# Substitutions in a minibinder against a bacterial anti-sigma factor antagonist

The target is a bacterial anti-sigma factor antagonist, possibly a single domain of it.

Target sequence: MPVTCKEEARRLTALVDGELDHHGAKAVMEELDRRIDQAQPRQLTLDLSGLSFTDSSGIAVLLRAQRRMAQVQGAMTVVNTPPQAGRVFQAAGLERLIRFE

Starting binder sequence: QKLLSEMNDEEVKAFARHLVKVEAKVGGKLVPDTDFEIFFKAFIKDEEKKGENPPLLENFKKALKYYKEEFKKEKAAQEAAQ

The predicted pose of the binder on its target:
């Protein structure tokens, strides 16, 4: 499973493992959609420490998760972004609208 | 990876086309108000409010314009393949 979720109260933590190419991104999006629908979390922490590679598909994942969290009136923070992924996200300007720590 | 603010017109168009292709592969059927389109609009609104970086704002407006054009092309291609 390219994503592992831990839920505690109104907080959902999702650890992404492996690659966010178009296959990985689709799998992660589907699982996050399901988990956000179930938990209606106030906070989603997307942990990218296990991410080995991403292309623009990772941008799609982050944007969808942000939109889903906005729809449930929660917040999202992305943590432990590896350098390669950080360059992809920075190229698209995601730091202006998504919280990275 | 080149920042969007540093891209020339051809690079912005290629970037936008790539994002449409990504949306098609990940989401399958192209429907309006994709996450990329919403992001571009939100960024433009935020940057217009700040007024601090005209070249960045210009390239995001170009990206949105090209994204919409490429979206139409890709949607038509999907429908023709059915």
């Amino acid at each position: 499973m390219p994503v592992t979720c831990k839920e505690e109260a109104r907080r959902l933590t999702a650890l992404v493992d492996g690659e966010l190419d178009h296959h990985g991104a689709k799998a992660v999006m589907e699982e996050l959609d399901r988990r956000i629908d179930q938990a209606q979390p106030r906070q989603l922490t997307l942990d990218l420490s296990g991410l080995s590679f991403t292309d623009s598909s990772g941008i799609a994942v982050l944007l969808r998760a942000q939109r889903r969290m906005a729809q449930v009136q929660g917040a999202m923070t992305v943590v432990n972004t590896p350098p390669q992924a950080g360059r992809v996200f920075q190229a698209a300007g995601l730091e202006r609208l998504i919280r990275f720590e | 990876q080149k920042l969007l603010s540093e891209m020339n017109d051809e690079e912005v168009k290629a970037f936008a086309r790539h994002l449409v292709k990504v949306e098609a592969k990940v989401g399958g059927k192209l429907v309006p108000d994709t996450d990329f389109e919403i992001f571009f609009k939100a960024f433009i609104k935020d940057e217009e409010k700040k007024g601090e970086n005209p070249p960045l704002l210009e390239n995001f407006k170009k990206a949105l314009k090209y994204y919409k054009e490429e979206f139409k092309k890709e949607k038509a291609a999907q429908e023709a393949a059915q």

Nothing here was measured: all structures and effects on binding came from a structure prediction model.

## 1. H18D

H18D was predicted to bind much more tightly than the starting design. In the binder's first helix, His18 had donated or accepted a hydrogen bond with target Ser56, and Asp18 bonded to the same serine. A compact carboxylate may suit that site better than an imidazole ring, although the contacts alone did not explain so large a gain. This mutant became the running best.

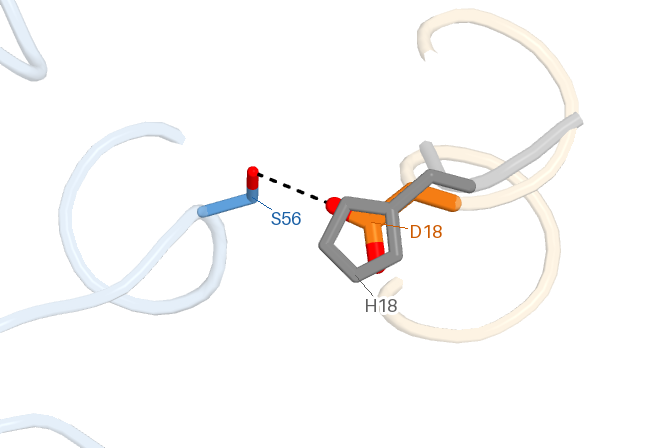
H18D beside target Ser56, with the old side chain in gray, the new one in orange and the target in blue. Only one of the repeated predictions is pictured each time, with dashes for its possible hydrogen bonds; the description keeps to bonds found in a majority of the models.

## 2. F36N/F39I

By the model, F36N/F39I was far less likely to bind than the running best. Both phenylalanines sat in the binder's second helix, Phe36 against target Ile59, Ala60 and Leu63, and Phe39 against Leu63, Leu94 and Leu97. The mutant could not be placed reliably on the target. A polar amide and a smaller branched side chain probably covered this hydrophobic surface poorly, but their separate costs were unknown. Neither was kept.

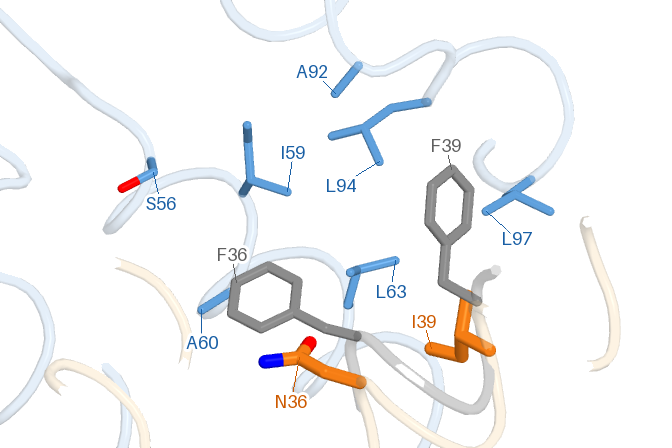
F36N and F39I with target Ile59, Ala60, Leu63, Leu94 and Leu97.

## 3. D18S/F36Y

D18S/F36Y was expected to reduce affinity sharply and was dropped. Binder Ser18 only grazed target Ser56, where Asp18 had made a hydrogen bond. Tyr36 retained the packing against target Ile59, Ala60 and Leu63 and added hydrogen bonds to the backbone of Ser56 and Ala60. Elsewhere, binder Val26 lost contact with target His22, and binder Asp46 lost its salt bridge to target Arg96. The new hydrogen bonds evidently did not compensate, though either substitution could have caused the decline.

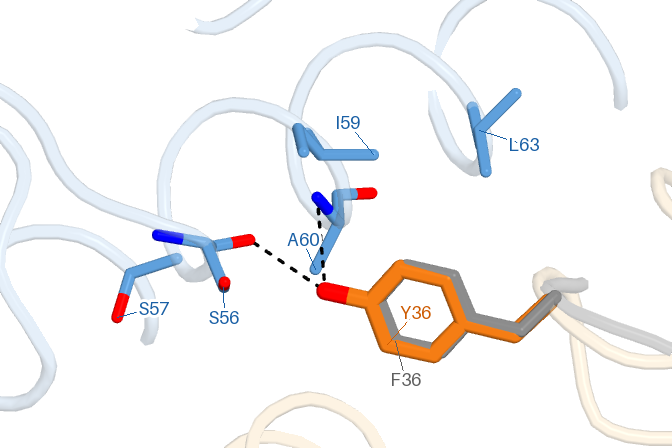
F36Y with target Ser56, Ile59, Ala60 and Leu63.

## 4. D33L/I38R

The predicted effect of D33L/I38R was strongly negative, so the running best stood. Both binder positions had engaged target Arg67: Asp33, in a loop, through a backbone hydrogen bond, and Ile38, in the second helix, through packing. No dependable complex emerged for the mutant. Removing a negative charge and adding a positive one beside an arginine plausibly made this region repulsive.

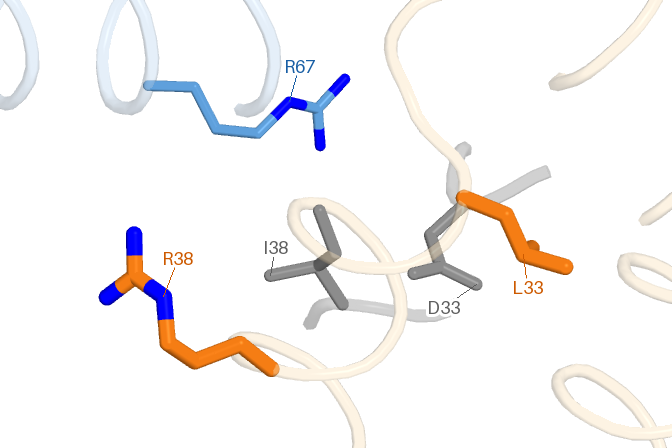
D33L and I38R around target Arg67.

## 5. V22T/V26I

V22T/V26I was expected to enhance affinity. In the binder's first helix, Thr22 lay against target Ser56 and Ser57, as Val22 had, while bringing a hydroxyl to that polar spot. Binder Val26 had touched target His22, Ala25 and Met29; Ile26 kept all three and also reached Lys26 and Ser57. The extra carbon may have filled the site better, though the threonine could also have contributed. Both substitutions joined H18D in the running best.

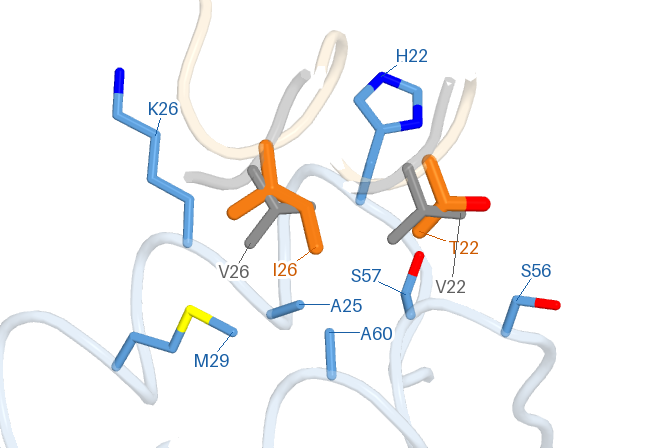
V22T and V26I with target His22, Ala25, Lys26, Met29, Ser56 and Ser57.

## 6. L3Y/F39Y

L3Y/F39Y was predicted to bind much more weakly and was not kept. Leu3, in the binder's N-terminal loop, had rested on target Gln90, and binder Phe39 on target Leu63, Leu94 and Leu97. The model found no convincing arrangement for the two-tyrosine mutant. Extra bulk in the loop or a hydroxyl among the leucines might have interfered, but this pair alone could not distinguish the two.

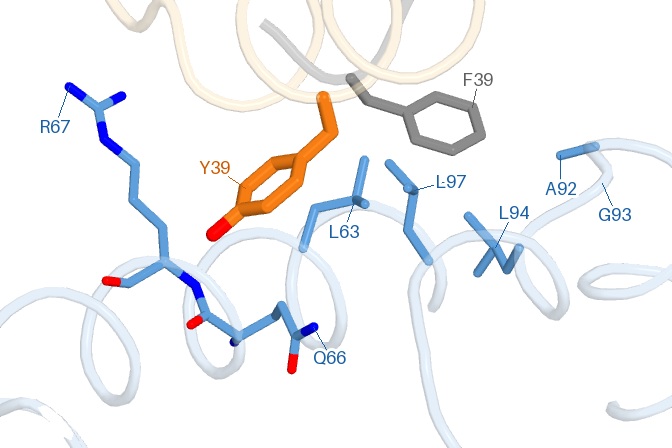
F39Y, overlaid on the earlier design's pose, with target Leu63, Leu94 and Leu97.

## 7. K25D/I26D

With K25D/I26D, modelled binding became far less likely, and both substitutions were discarded. Binder Lys25 had leaned on target His22, next to the patch around Ala25 and Met29 that binder Ile26 covered. The mutant's placement was too uncertain to read contacts from. Aspartate is short and costly to strip of water, so two of them probably made poor replacements for side chains that packed through their hydrocarbon portions.

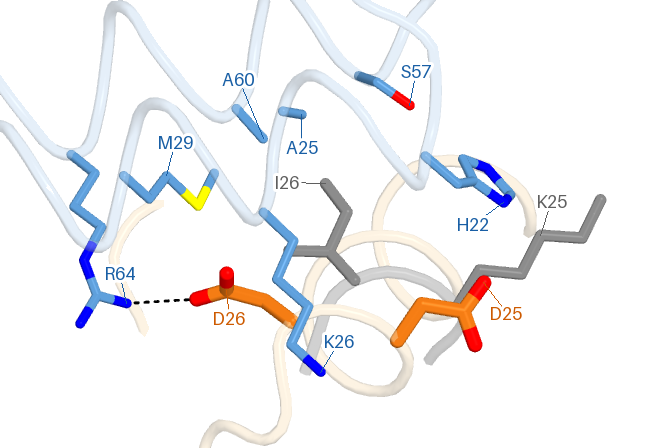
K25D and I26D with target His22, Ala25, Lys26 and Met29.

## 8. I26D/F36A

I26D/F36A had a large negative predicted effect and left the running best unchanged. It removed hydrophobic contacts from two binder helices at once: Ile26 on the patch around target Met29, and Phe36 on target Ile59, Ala60 and Leu63. No trustworthy binding geometry remained. A charge in the first site and a cavity in the second were both plausible causes.

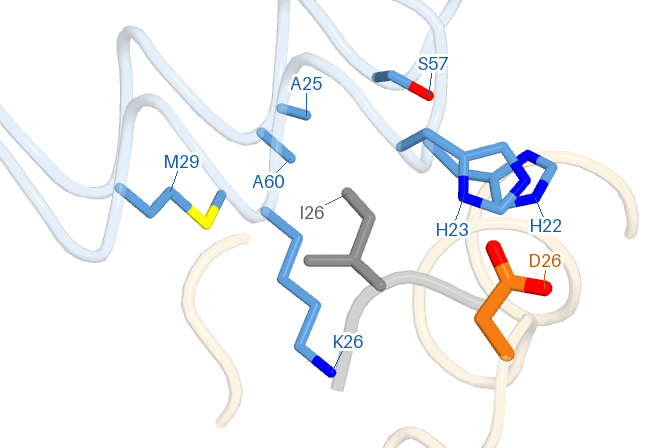
I26D, superimposed on the earlier design's pose, with target His22, Ala25, Lys26 and Met29.

## 9. F36G/L56G

A steep loss of affinity was predicted for F36G/L56G, which was set aside. Binder Phe36 had covered target Ile59, Ala60 and Leu63, whereas Leu56, in the binder's third helix, had only brushed target Arg96. The model could not settle on a complex. Losing the aromatic ring seemed the likelier cause, but glycine also destabilizes helices, so either substitution might have disturbed the binder's fold.

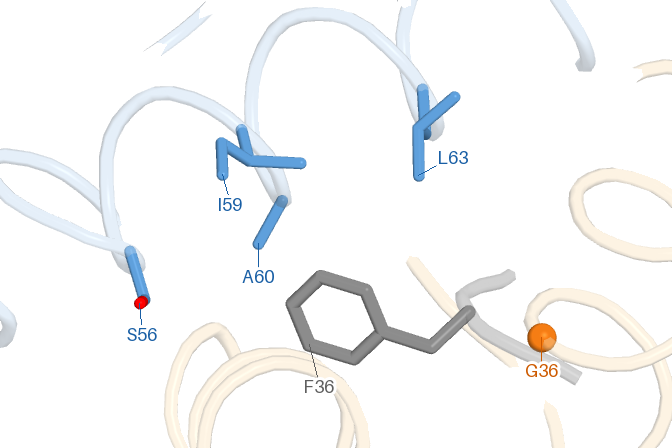
F36G, laid onto the earlier design's pose, with target Ile59, Ala60 and Leu63.

## 10. I26N

On its own, I26N was predicted to bind far more weakly. Binder Ile26 had contacted target His22, Ala25, Lys26, Met29 and Ser57, and Asn26 held on to Met29 alone. A new salt bridge between binder Asp35 and target Arg64 did not offset the loss. This single substitution suggested that position 26 needed a nonpolar side chain, in line with both mutants containing I26D. Isoleucine stayed.

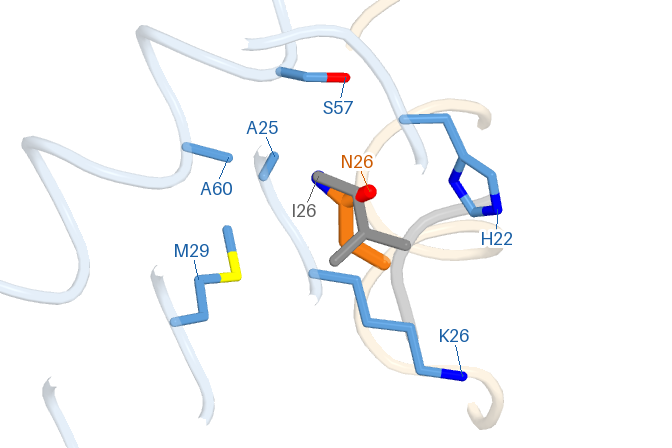
I26N with target His22, Ala25, Lys26, Met29 and Ser57.

## 11. L4Q/F39W

L4Q/F39W was expected to reduce affinity and was not carried forward. Binder Leu4 had formed a backbone-to-backbone hydrogen bond with target Ala91. Gln4 made no persistent contact, and binder Gln1 also came away from target Arg87. Trp39 kept the phenylalanine's leucine contacts, added target Gly93 and hydrogen-bonded to the backbone of Ala92. The contacts pointed toward a loosened N-terminal loop, although a cost from the larger ring could not be excluded.

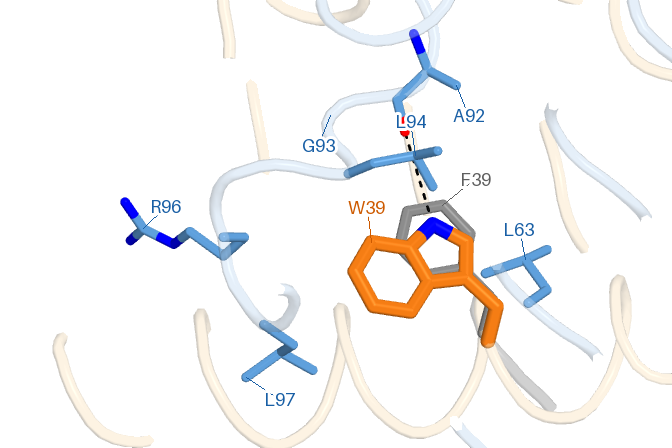
F39W with target Leu63, Ala92, Gly93, Leu94 and Leu97.

## 12. F39N

F39N made binding much less likely in the model, so phenylalanine was retained. Binder Asn39 still touched target Leu63 and hydrogen-bonded to its backbone, but no longer reached Leu94 or Leu97.

The surrounding interface shifted too. Binder Phe36 lost target Ile59 and Ala60, and binder Asp46 lost its salt bridge to Arg96, while binder Leu19 picked up target Ile59 and binder Phe40 and Phe43 picked up Leu97. The ring at position 39 apparently both spanned the target's leucines and helped position the second helix.

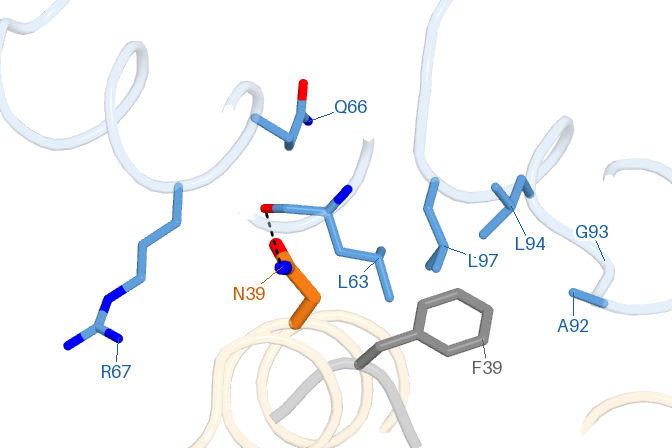
F39N with target Leu63, Leu94 and Leu97.

## 13. F43A/D46R

The predicted effect of F43A/D46R was positive. In the binder's second helix, Phe43 had lain against target Arg96, and Asp46 had formed a salt bridge with it. Ala43 made only glancing contact with target Leu97, while Arg46 packed against Arg96 and Leu97 and hydrogen-bonded to the Arg96 backbone, despite bringing two positive charges close together. Binder Leu56 and Phe60, in the third helix, now also packed against Arg96.

Removing the bulky ring may have let these residues close in, though neither substitution was tested alone. Both entered the running best.

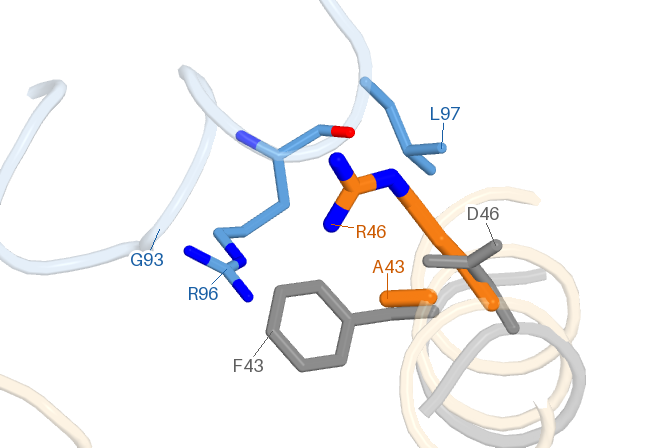
F43A and D46R with target Gly93, Arg96 and Leu97.

## 14. R46E/P54K

R46E/P54K left predicted affinity about the same. Binder Glu46 kept contact with target Leu97 but gave up the arginine's interactions with Arg96, and formed no salt bridge despite its opposite charge. Position 54, in the binder's third helix, had no lasting target contact as proline or lysine. Relief of repulsion may have balanced the lost contacts, or the charge at position 46 may simply have mattered little. The running best was unchanged.

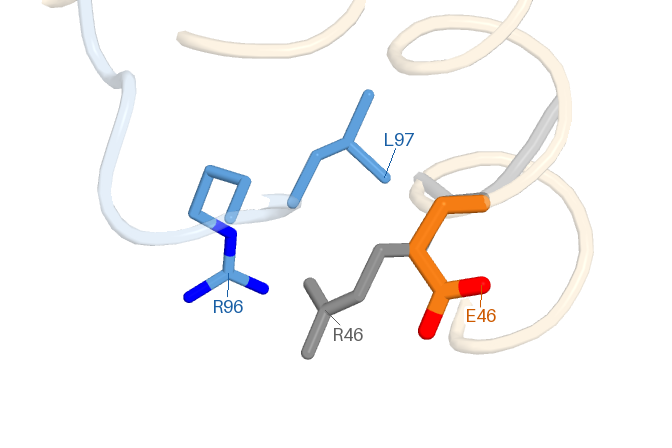
R46E with target Arg96 and Leu97.

## 15. L3N

By the model, L3N was about as likely to bind as the running best, and it was not adopted. Binder Leu3 had packed against target Gln90, whereas Asn3 only skimmed Gln90 and Ala91. That packing therefore seemed to contribute little. If L3Y had harmed mutant 6, the tyrosine itself was a likelier reason than the absence of leucine.

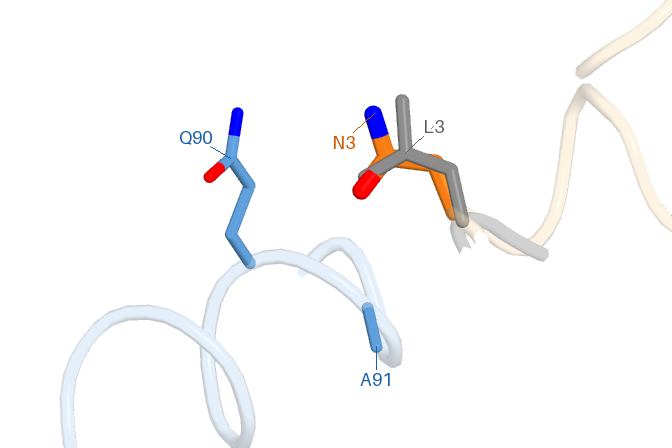
L3N with target Gln90 and Ala91.

## 16. F39Y/R46E

The predicted effect of F39Y/R46E was neutral, and neither substitution was kept. Binder Tyr39 preserved the packing against target Leu63, Leu94 and Leu97 and added hydrogen bonds to the backbone of Ala92, Gly93 and Leu94. Binder Glu46 again touched Leu97 without engaging Arg96.

Since R46E had also appeared in the neutral mutant 14, tyrosine seemed tolerated here, its hydrogen bonds perhaps just repaying the burial of a hydroxyl. This cast suspicion on L3Y in mutant 6, although that mutant also lacked F43A/D46R.

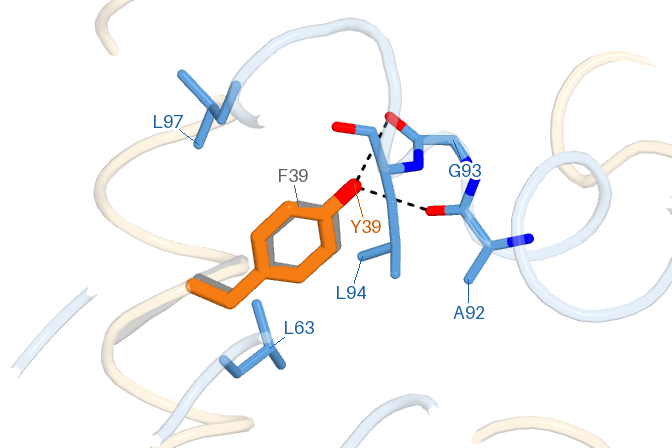
F39Y with target Leu63, Ala92, Gly93, Leu94 and Leu97.

## 17. D33L/F60K

D33L/F60K was predicted to bind far more weakly and was rejected. Binder Asp33 had made a backbone hydrogen bond with target Arg67, and binder Phe60 had rested against target Arg96. The mutant yielded no reliable complex. Lysine at position 60 could have repelled Arg96 or upset the binder's own packing. However, D33L had also been part of the unfavorable mutant 4, so a distorted loop was just as plausible.

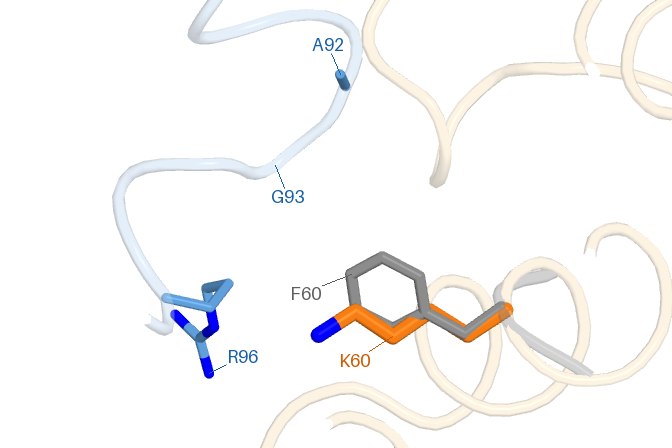
F60K, overlaid on the earlier design's pose, with target Ala92, Gly93 and Arg96.

## The final design and what the target wants

The best design overall was mutant 13, carrying H18D/V22T/V26I/F43A/D46R. It was predicted to bind much more tightly than the start, and its interface was modelled with confidence.

Final binder sequence: QKLLSEMNDEEVKAFARDLVKTEAKIGGKLVPDTDFEIFFKAAIKREEKKGENPPLLENFKKALKYYKEEFKKEKAAQEAAQ

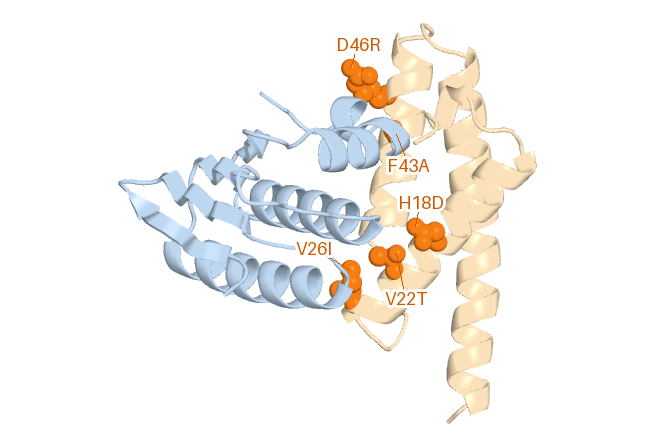
The whole final complex, with the target in pale blue, the binder in pale orange and the side chains that differ from the start as orange spheres.

The predictions favored a binder built around three hydrophobic positions. Ile26 covered the patch around target Ala25 and Met29, Phe36 covered target Ile59, Ala60 and Leu63, and an aromatic ring at 39, phenylalanine or apparently tyrosine, spanned target Leu63, Leu94 and Leu97. Single substitutions supported the roles of 26 and 39, while Phe36 was only changed in pairs, all strongly unfavorable.

Around that core, the model preferred aspartate at binder position 18, facing target Ser56, and accepted a small branched residue at 22. It favored leaving binder Asp33 and Ile38 beside target Arg67, where binder Asp35 made a salt bridge, and preserving the backbone bond from binder Leu4 to target Ala91. Near target Arg96, it favored binder Ala43 with a long side chain of either charge at 46, and Leu56 and Phe60 packed alongside. Binder positions 3 and 54 appeared to tolerate asparagine and lysine, respectively.

The predictions argued against small polar, charged or truncated side chains at the three hydrophobic positions and, less certainly, against added positive charge near target Arg67. Extra hydrogen bonds or salt bridges did not make up for lost packing in the hydrophobic core.